# A helical minibinder against a Methyloligella nucleoside triphosphate pyrophosphatase

Target, the pyrophosphatase or possibly one domain of it: MTNIFQHNKPPLILASSSPTRAKLLNEVGLTFITESPGLDEGAMRQAVSGEKMLSPHDIAEVLARAKAEAVSDVAQNAYVIGADQVLALDDQIITKSANMEEARKVLLDLRGRAHQLHTAVALAKDGETIWSHTDISTLTMRQMSPEYIGHYLAAAGDQVLGSVGAYQVEGLGAQLFDKIEGSHFSVLGLPLLHLLAALRENGVIES

Starting binder, 80 residues long: SKRERIKRELLEVARPFFEKHGLDFEAFRREVERVADSPDFMREAMKIARKALRENRIPLQDAMELLAQLHALRFYYAKQ

Folding the sequences together gives this model.
């Protein structure tokens, strides 16, 4: 099954379990297979706390590349998309919340402040990264009462635990922000226009 | 030297993983030494690591532990 943009083009694989990233690619008419590498907490923790200090930007880039290459190493003749997103508040990295109480604490820390999302994408072939890019988005959260945050979390539900920062701007999370600077696609988890350009440049989709 | 430091750190990162998974670290070290003077040492060393992981059928989830660390090391030194 091949769409008009991929006629006689190599197979495309998304190395991510993110439903949002898959939806973004589907909505722009791409056909692909999803193969998540399953990056565990141990590997992520080591990358963040390794003996060399890496910035949030570098961490996102490294993890996107690692995911793409791992899947690419066992996928013949396919191009593989890896991605990762890191939330930074004053250079502190905030990871996904394990439960709703942690999510509440994260939102209390973010309220009334600006934070950055570092959103990385990598393209790999035959086990090696051939292109990558990382966007930085700045999100300014509204000042909100703890009661409002409680109402938001009750309405949004446990799905927010799957997102850094405990919000999804494509849904109820839009209510939390004064300002969002950067590509909408990157905030959602994928620097989509940059990725599409790289796919065209590499002959994976029609230019 | 800088190249010797990079090689040493790569081997230090890999050794605990190889031992944990019962992989032949000395064979890996010898292959890494063979490419020590390559113009793109980290690229060649990572190919050797991926080959070892693939040939020993290390599950992708477990392989990511090593690969993420090697990618971090490569990225750090590419900025020097």
């Amino acid at each position: 099954m091949t769409n008009i943009f991929q006629h006689n083009k190599p197979p495309l694989i998304l190395a991510s379990s993110s439903p949002t990233r898959a939806k973004l690619l589907n909505e722009v008419g791409l056909t692909f297979i999803t193969e998540s590498p399953g990056l565990d907490e141990g590997a992520m923790r080591q990358a963040v706390s390794g003996e060399k200090m890496l910035s949030p930007h570098d961490i996102a880039e490294v993890l996107a590349r690692a995911k793409a290459e791992a899947v690419s190493d066992v996928a013949q003749n396919a191009y593989v998309i890896g991605a990762d997103q890191v939330l930074a508040l004053d250079d502190q990295i905030i990871t996904k919340s394990a439960n709703m109480e942690e999510a509440r604490k994260v939102l209390l820390d973010l309220r009334g402040r600006a934070h950055q999302l570092h959103t990385a994408v990598a393209l790999a072939k035959d086990g090696e990264t051939i292109w990558s890019h990382t966007d930085i988005s700045t999100l300014t959260m509204r000042q909100m009462s703890p009661e409002y945050i409680g109402h938001y979390l009750a309405a949004a539900g446990d799905q927010v635990l799957g997102s850094v920062g405990a919000y999804q701007v494509e849904g109820l999370g839009a209510q939390l922000f004064d300002k969002i600077e950067g590509s909408h696609f990157s905030v959602l988890g994928l620097p989509l226009l940059h990725l599409l350009a790289a796919l065209r440049e590499n002959g994976v989709i029609e230019s | 030297s800088k190249r010797e430091r990079i090689k040493r750190e790569l081997l230090e990162v890999a050794r605990p993983f190889f031992e944990k998974h019962g992989l032949d670290f000395e064979a890996f070290r010898r292959e890494v030494e063979r490419v020590a003077d390559s113009p793109d040492f980290m690229r060649e060393a990572m190919k050797i690591a991926r080959k070892a992981l693939r040939e020993n059928r290390i599950p992708l989830q477990d392989a990511m532990e090593l690969l993420a660390q090697l990618h971090a090391l490569r990225f750090y030194y590419a900025k020097q």

The site lay along a target helix running from Asp58 to Asp73, where acidic side chains bordered the small nonpolar residues Val62, Ala66 and Ala70. Nearby, the target presented a loop from Pro37 to Asp40, a helix bearing Met44 and Val48, a loop with Lys52 and Leu54, and Gly127 leading into a strand at Glu128. The binder laid helix 4 across this surface, while helices 1 and 3 supplied salt bridges at the edges.

All structures and binding outcomes here were computed by a model, and none was measured experimentally. Each trial altered the baseline, meaning the best design up to that point.

## Helix 3 and the acidic rim

Trial 1 made the substitution R50L in helix 3. Binder Arg50 had formed salt bridges with target Glu69 and Asp73 and a hydrogen bond to the backbone of Gly127. Predicted affinity rose, and the variant became the baseline. Leu50 simply rested against target Asp73, while binder Arg74 paired with target Glu69 and binder Glu65 reached target Ala43. These new contacts may have outweighed the lost ones.

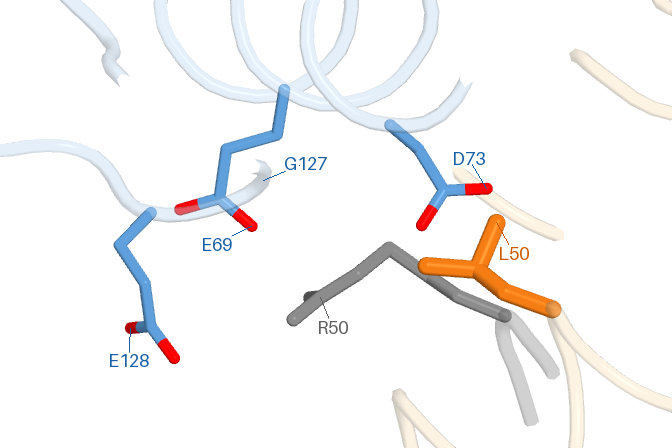
R50L, with the old side chain in gray, the new one in orange, and target Glu69, Asp73, Gly127 and Glu128 in blue. Dashes in these pictures mark polar contacts in a single prediction; the discussion ignores those that don't recur across predictions.

Trial 2 combined K47R+L50R+L73I. Binder Lys47 had no lasting partner, Leu50 lay against target Asp73, and binder Leu73 only grazed target Lys52. The modelled interaction grew stronger, and all three substitutions were kept. Arg47 and the restored Arg50 both formed salt bridges with target Glu128, and Arg50 also engaged target Asp73 and the Gly127 backbone. Binder Ile73 made no persistent contact. Arginines gathered around a carboxylate offered a plausible explanation, though no substitution was isolated.

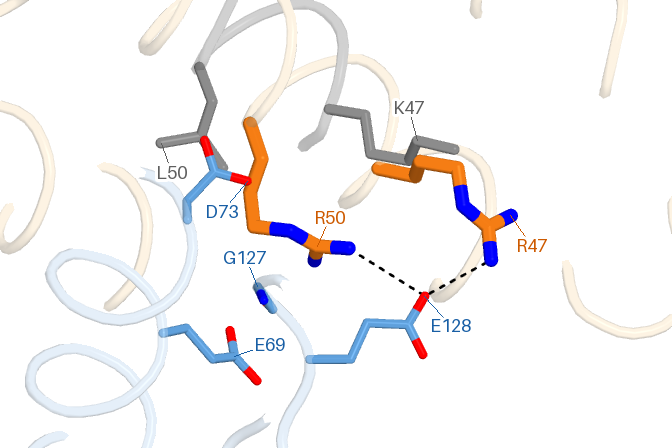
L50R and K47R near target Glu69, Asp73, Gly127 and Glu128.

## The central face of helix 4

Trial 3 introduced Q61N+M64W+A68F. Binder Gln61 had touched target Leu39 and hydrogen-bonded to the Asp40 backbone, while binder Met64 contacted target Met44, Lys67 and Ala70. Binder Ala68 sat just within reach of target Val48, Val62, Leu63 and Ala66. The calculation strongly disfavored the set, and it was dropped. Asn61 still bonded to the target loop and both aromatic rings found partners, but binder Leu60 lost target Ala70 and Val71. The added bulk may have disturbed the seating of the helix.

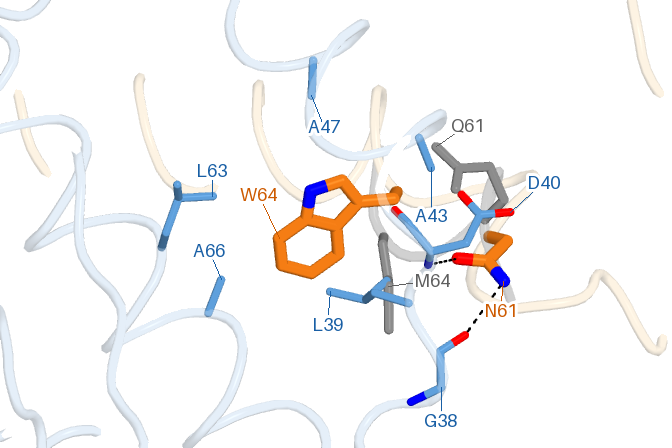
M64W and Q61N, with the old binder laid onto the new pose, near target Gly38, Leu39, Asp40, Ala43 and Ala66.

In trial 4, L60E+E65V+L67K changed three more positions on helix 4. Leu60 had covered target Pro37, Ala70 and Val71; Glu65 had met target Ala43 and Met44; and Leu67 had lain on target Ala66, Glu69 and Ala70. Predicted affinity fell sharply, so the baseline stood. Binder Lys67 gained a salt bridge to target Asp73, but binder Glu60 and Val65 hardly reached the surface. The new ion pair probably could not repay the lost packing.

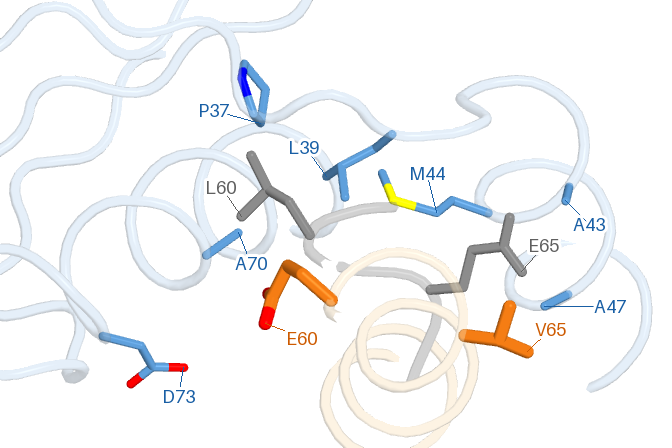
L60E and E65V beside target Pro37, Leu39, Ala43, Met44, Ala47 and Ala70.

Trial 5 made M64A+L67N+F75A. Binder Met64 and Leu67 had flanked target Ala70, and binder Phe75 had spread over target Asp58, Glu61, Val62 and Arg65. By the model, this variant was more likely to bind, and it became the baseline. Ala64 nestled against target Leu39 and Met44, binder Asn67 hydrogen-bonded to target Glu69, and binder Ala75 retained target Asp58. Binder Leu60 exchanged target Val71 for Leu39. Smaller side chains and a polar partner for the glutamate may have improved the fit, but their effects could not be separated.

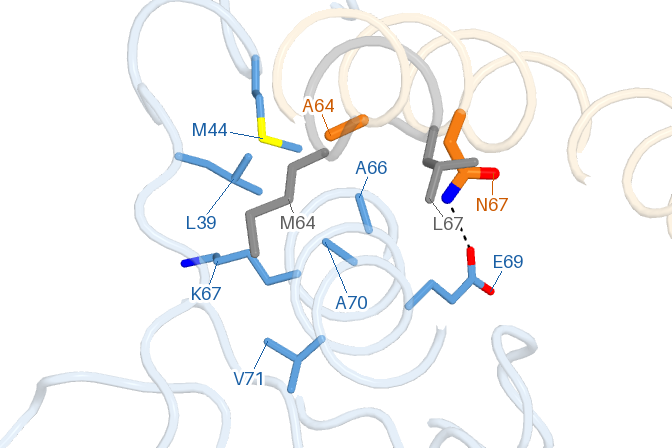
M64A and L67N among target Leu39, Met44, Ala66, Lys67, Glu69 and Ala70.

Trial 6 tested A68Y alone, where the alanine had only brushed target Met44, Val48, Val62 and Ala66. The modelled interaction became much weaker, and Ala68 stayed. The tyrosine lodged among target Met44, Val48, Val62 and Leu63 and hydrogen-bonded to the Met44 backbone. However, binder Leu60 and Gln61 lost their hold on target Leu39 and Asp40, respectively. As with phenylalanine earlier, a ring here seemed to win local contacts at the expense of those farther along the helix.

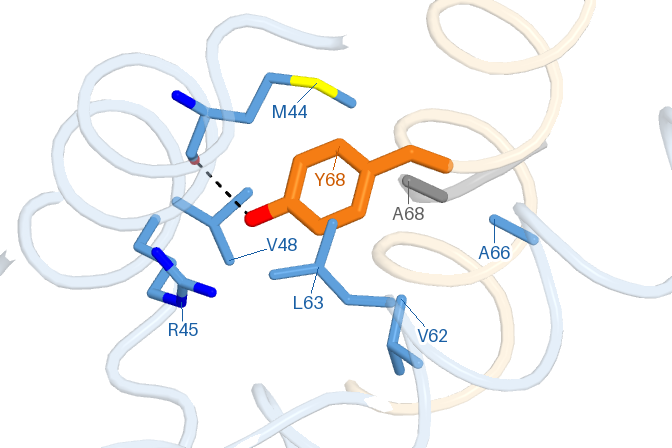
A68Y surrounded by target Met44, Val48, Val62, Leu63 and Ala66.

Trial 7 applied A64E+N67L+A75I. In the baseline, these positions touched target Leu39 and Met44, target Glu69, and target Asp58, respectively. A steep fall in predicted affinity ruled the set out. Binder Glu64 bonded to the backbone of target Asp40 but lay near its negative charge, and binder Gln61 lost that residue. Binder Leu67 found no stable partner, although Ile75 extended to target Glu61 and Val62. Charge repulsion and the missing Asn67 hydrogen bond were both likely contributors.

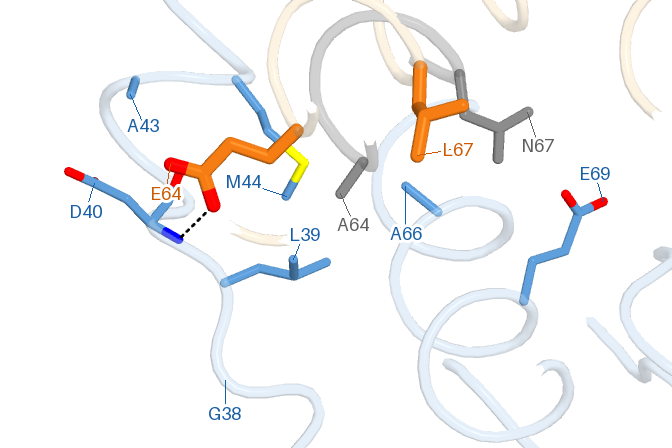
A64E and N67L near target Leu39, Asp40, Met44 and Glu69.

## Helix 1

Trial 8 made R5A, at an arginine with no sustained target contact. Predicted affinity was essentially unchanged, and the baseline kept Arg5. The alanine did not engage the target either, consistent with a position outside the interface.

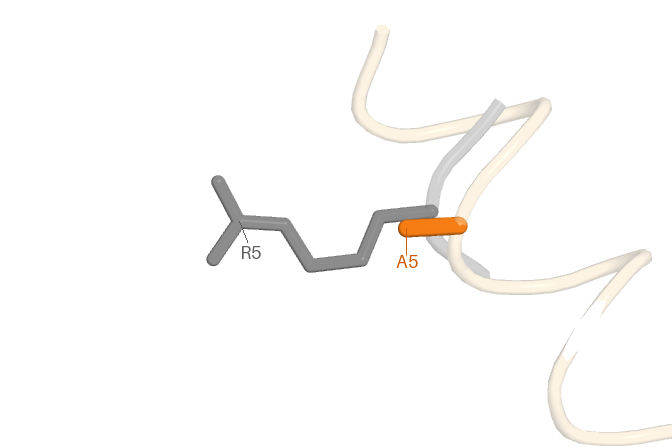
R5A, with no target residue close enough to be drawn.

## The Leu39 patch and the charged edges

Trial 9 examined A64I, replacing the methyl group that met target Leu39 and Met44. The calculation disfavored it, and alanine was retained. Ile64 additionally reached target Pro37, Ala66, Lys67 and Ala70, yet binder Leu60 left target Leu39 and binder Gln61 lost its hydrogen bond to the target Asp40 backbone. The branched side chain probably held its neighbors off the loop, so broader contact at one position did not mean a better overall fit.

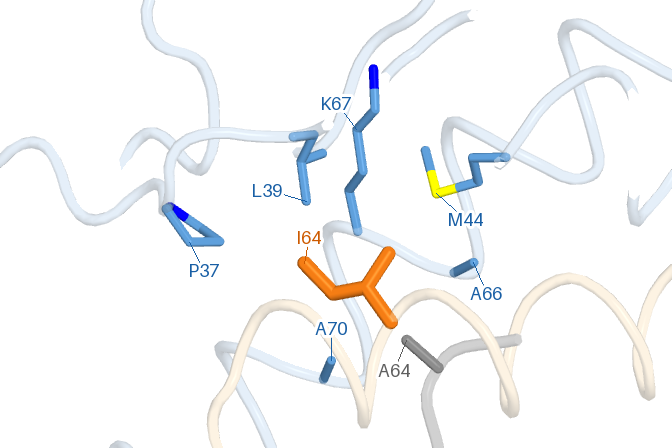
A64I amid target Pro37, Leu39, Met44, Ala66, Lys67 and Ala70.

Trial 10 combined E9K+R47L+R50D. Binder Glu9 had paired with target Lys52, and both arginines with target Glu128, while Arg50 also held target Gly127. The model judged the variant far less likely to bind, and it was discarded. The binder adopted a different pose, with Leu47 and Asp50 disengaged and Lys9 meeting target Ala47 and the Ser49 backbone. Removing complementary charges at both edges may have left the original orientation unanchored.

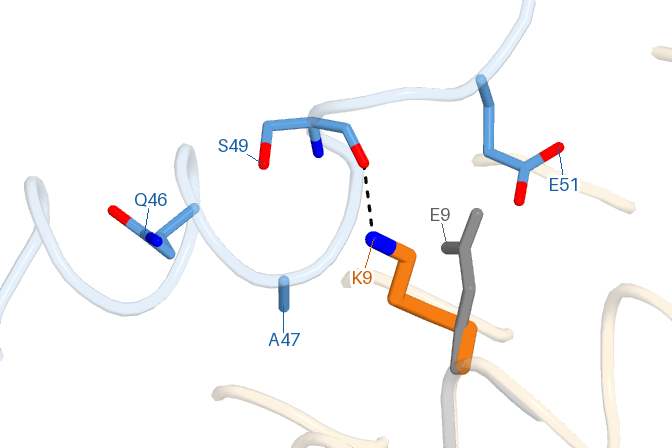
E9K, with the old binder laid onto the new pose, near target Gln46, Ala47, Ser49 and Glu51.

Trial 11 made R47K+Q61E+A64I. Binder Arg47 had paired with target Glu128, while binder Gln61 and Ala64 shared the target patch of Leu39, Asp40 and Met44. The modelled interaction weakened greatly, and the baseline held. Lys47 touched target Glu128 without a salt bridge, binder Glu61 only skimmed the loop, and binder Asn67 lost its bond to target Glu69. Ile64 again packed widely. Since the decline exceeded that of A64I alone, the lost polar contacts probably added to the cost.

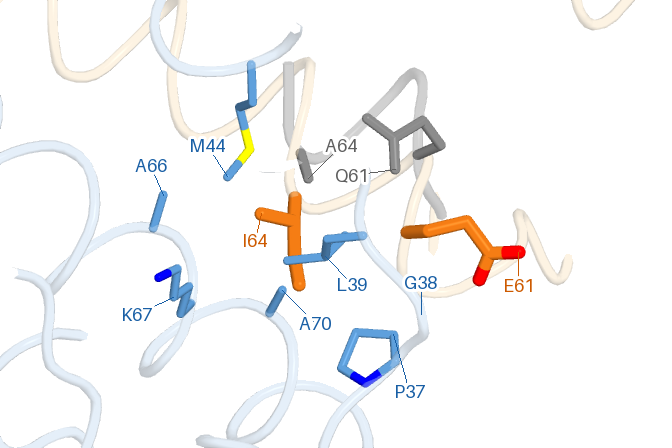
A64I and Q61E beside target Pro37, Gly38, Leu39, Met44 and Ala70.

In trial 12 the substitutions were R43N+A64W+A72V. Arg43 had formed a salt bridge with target Glu128, Ala64 had met target Leu39 and Met44, and Ala72 had touched target Val48. The set was heavily disfavored by the calculation and was not kept. Asn43 made no lasting contact, Trp64 added target Ala70, and Val72 added target Lys52 and Leu54, while binder Ala75 parted from target Asp58. The missing salt bridge, crowding beneath helix 4, or both could have been responsible.

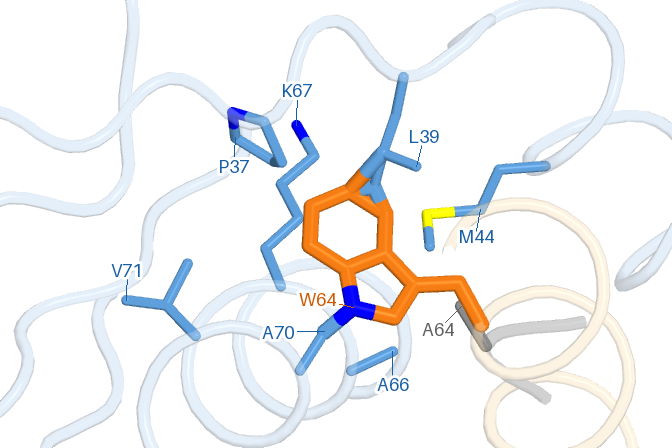
A64W near target Pro37, Leu39, Met44 and Ala70.

## The polar flank and the ends of helix 4

Trial 13 made N67E, at the amide that hydrogen-bonded to target Glu69. Predicted affinity fell, and Asn67 remained. The new carboxylate sat close to that of target Glu69. Exchanging a hydrogen-bond donor for a like charge was the probable cause, even though binder Arg50 gained a salt bridge to the same target residue.

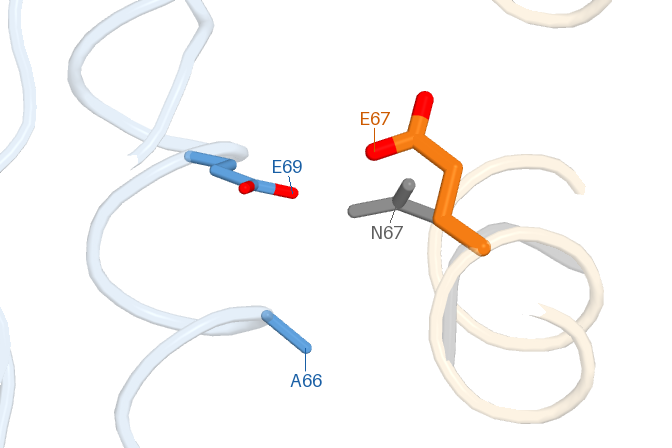
N67E next to target Ala66 and Glu69.

Trial 14 introduced R50T+Y77D+K79L. Binder Arg50 had held target Gly127 and Glu128, whereas binder Tyr77 and Lys79 made only glancing contact with target Lys52 and Asp58, respectively. Binding became much less likely by the model, leaving the baseline in place. In a different pose, Leu79 lay on target Glu61, Val62 and Arg65, and neither Thr50 nor Asp77 engaged the target. Loss of the Arg50 anchor may have contributed, although leucine had been favored there in the earlier setting of trial 1.

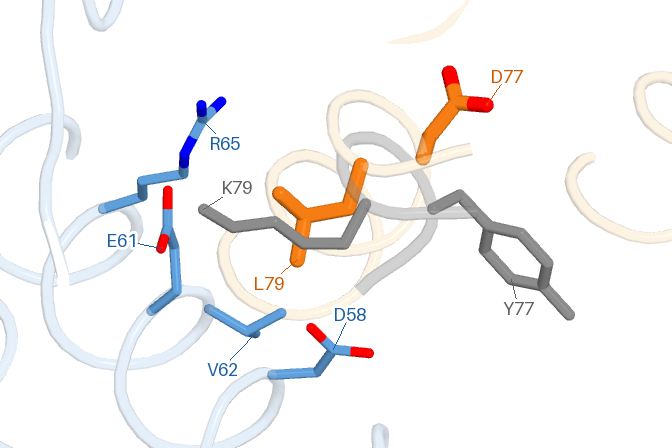
K79L and Y77D, with the old binder laid onto the new pose, and target Asp58, Glu61, Val62 and Arg65.

Trial 15 tested R43Y+A64K+A72M. Arg43 had paired with target Glu128, and the two alanines had faced target Leu39, Met44 and Val48. Predicted affinity dropped steeply, and nothing was carried forward. The pose shifted, with binder Met72 reaching among target Met44, Val48, Leu63 and Ala66, and binder Lys64 touching target Gly38. Tyr43 had no steady partner, Arg47 lost its salt bridge, and Arg50 let go of target Gly127. The longer side chains on helix 4 may have displaced the binder enough to loosen helix 3.

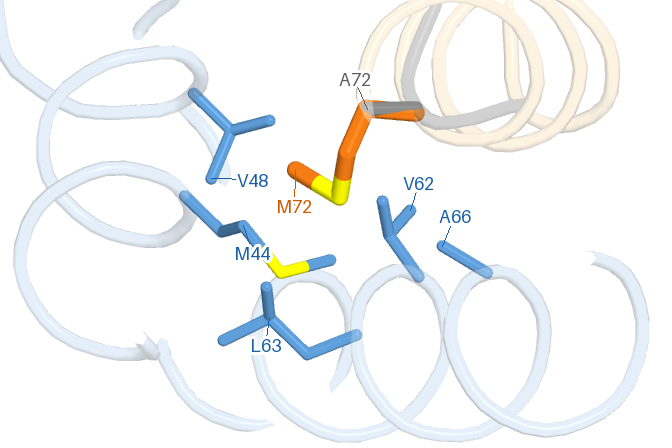
A72M, with the old binder laid onto the new pose, among target Met44, Val48, Val62, Leu63 and Ala66.

Trial 16 made L60W, where the leucine had rested on target Leu39 and Ala70. The modelled interaction got weaker, so Leu60 was kept. Tryptophan preserved both contacts and added target Pro37 and Val74. The contacts did not explain the decline.

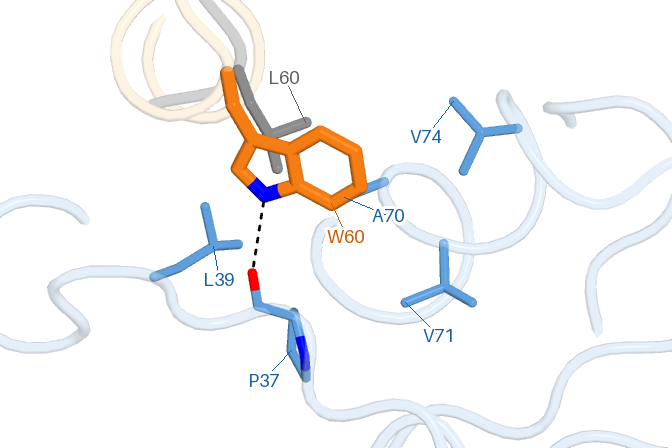
L60W beside target Pro37, Leu39, Ala70, Val71 and Val74.

## The interface as a whole

The best design came from trial 5 and differed from the start by K47R+M64A+L67N+L73I+F75A. Its interface was modelled with confidence, and the calculation favored it far above the starting binder.

Final binder: SKRERIKRELLEVARPFFEKHGLDFEAFRREVERVADSPDFMREAMRIARKALRENRIPLQDAAELNAQLHAIRAYYAKQ

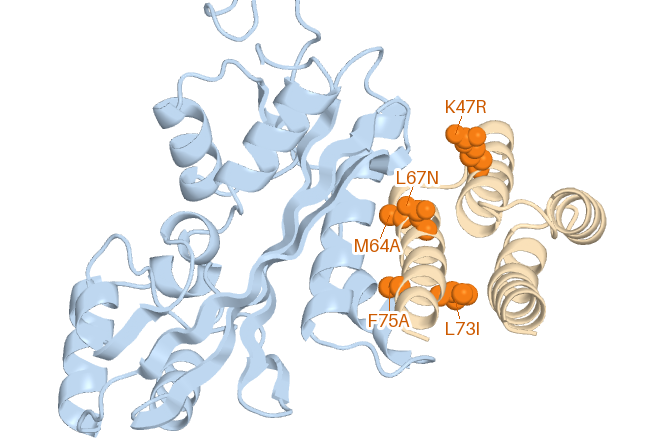
The final complex, with the target in pale blue, the binder in pale orange, and side chains that differ from the start as orange spheres.

The predictions favored a binder with small side chains at the center of helix 4. Alanine was preferred to isoleucine at position 64 and to tyrosine at 68, while support for alanine at 72 and 75 came only from combined substitutions. Around this center, the favored design placed leucine at 60 against target Leu39 and Ala70, glutamine at 61 on the target Asp40 backbone, and the hydrogen-bonding Asn67 and His71 beside target Glu69.

At the edges, it used arginines at 43, 47 and 50 around target Glu128, with binder Glu9 and Tyr76 at the target's Lys52 loop. The separate worth of these contacts remained uncertain, and binder His71 and Tyr76 were never varied.

The calculation disfavored bulk at binder positions 64 and 68, tryptophan at 60, acidic side chains facing target Asp40 or Glu69, and combinations that stripped arginines from helix 3. Larger side chains often touched more of the target, but the predictions favored those that let their neighbors keep their contacts.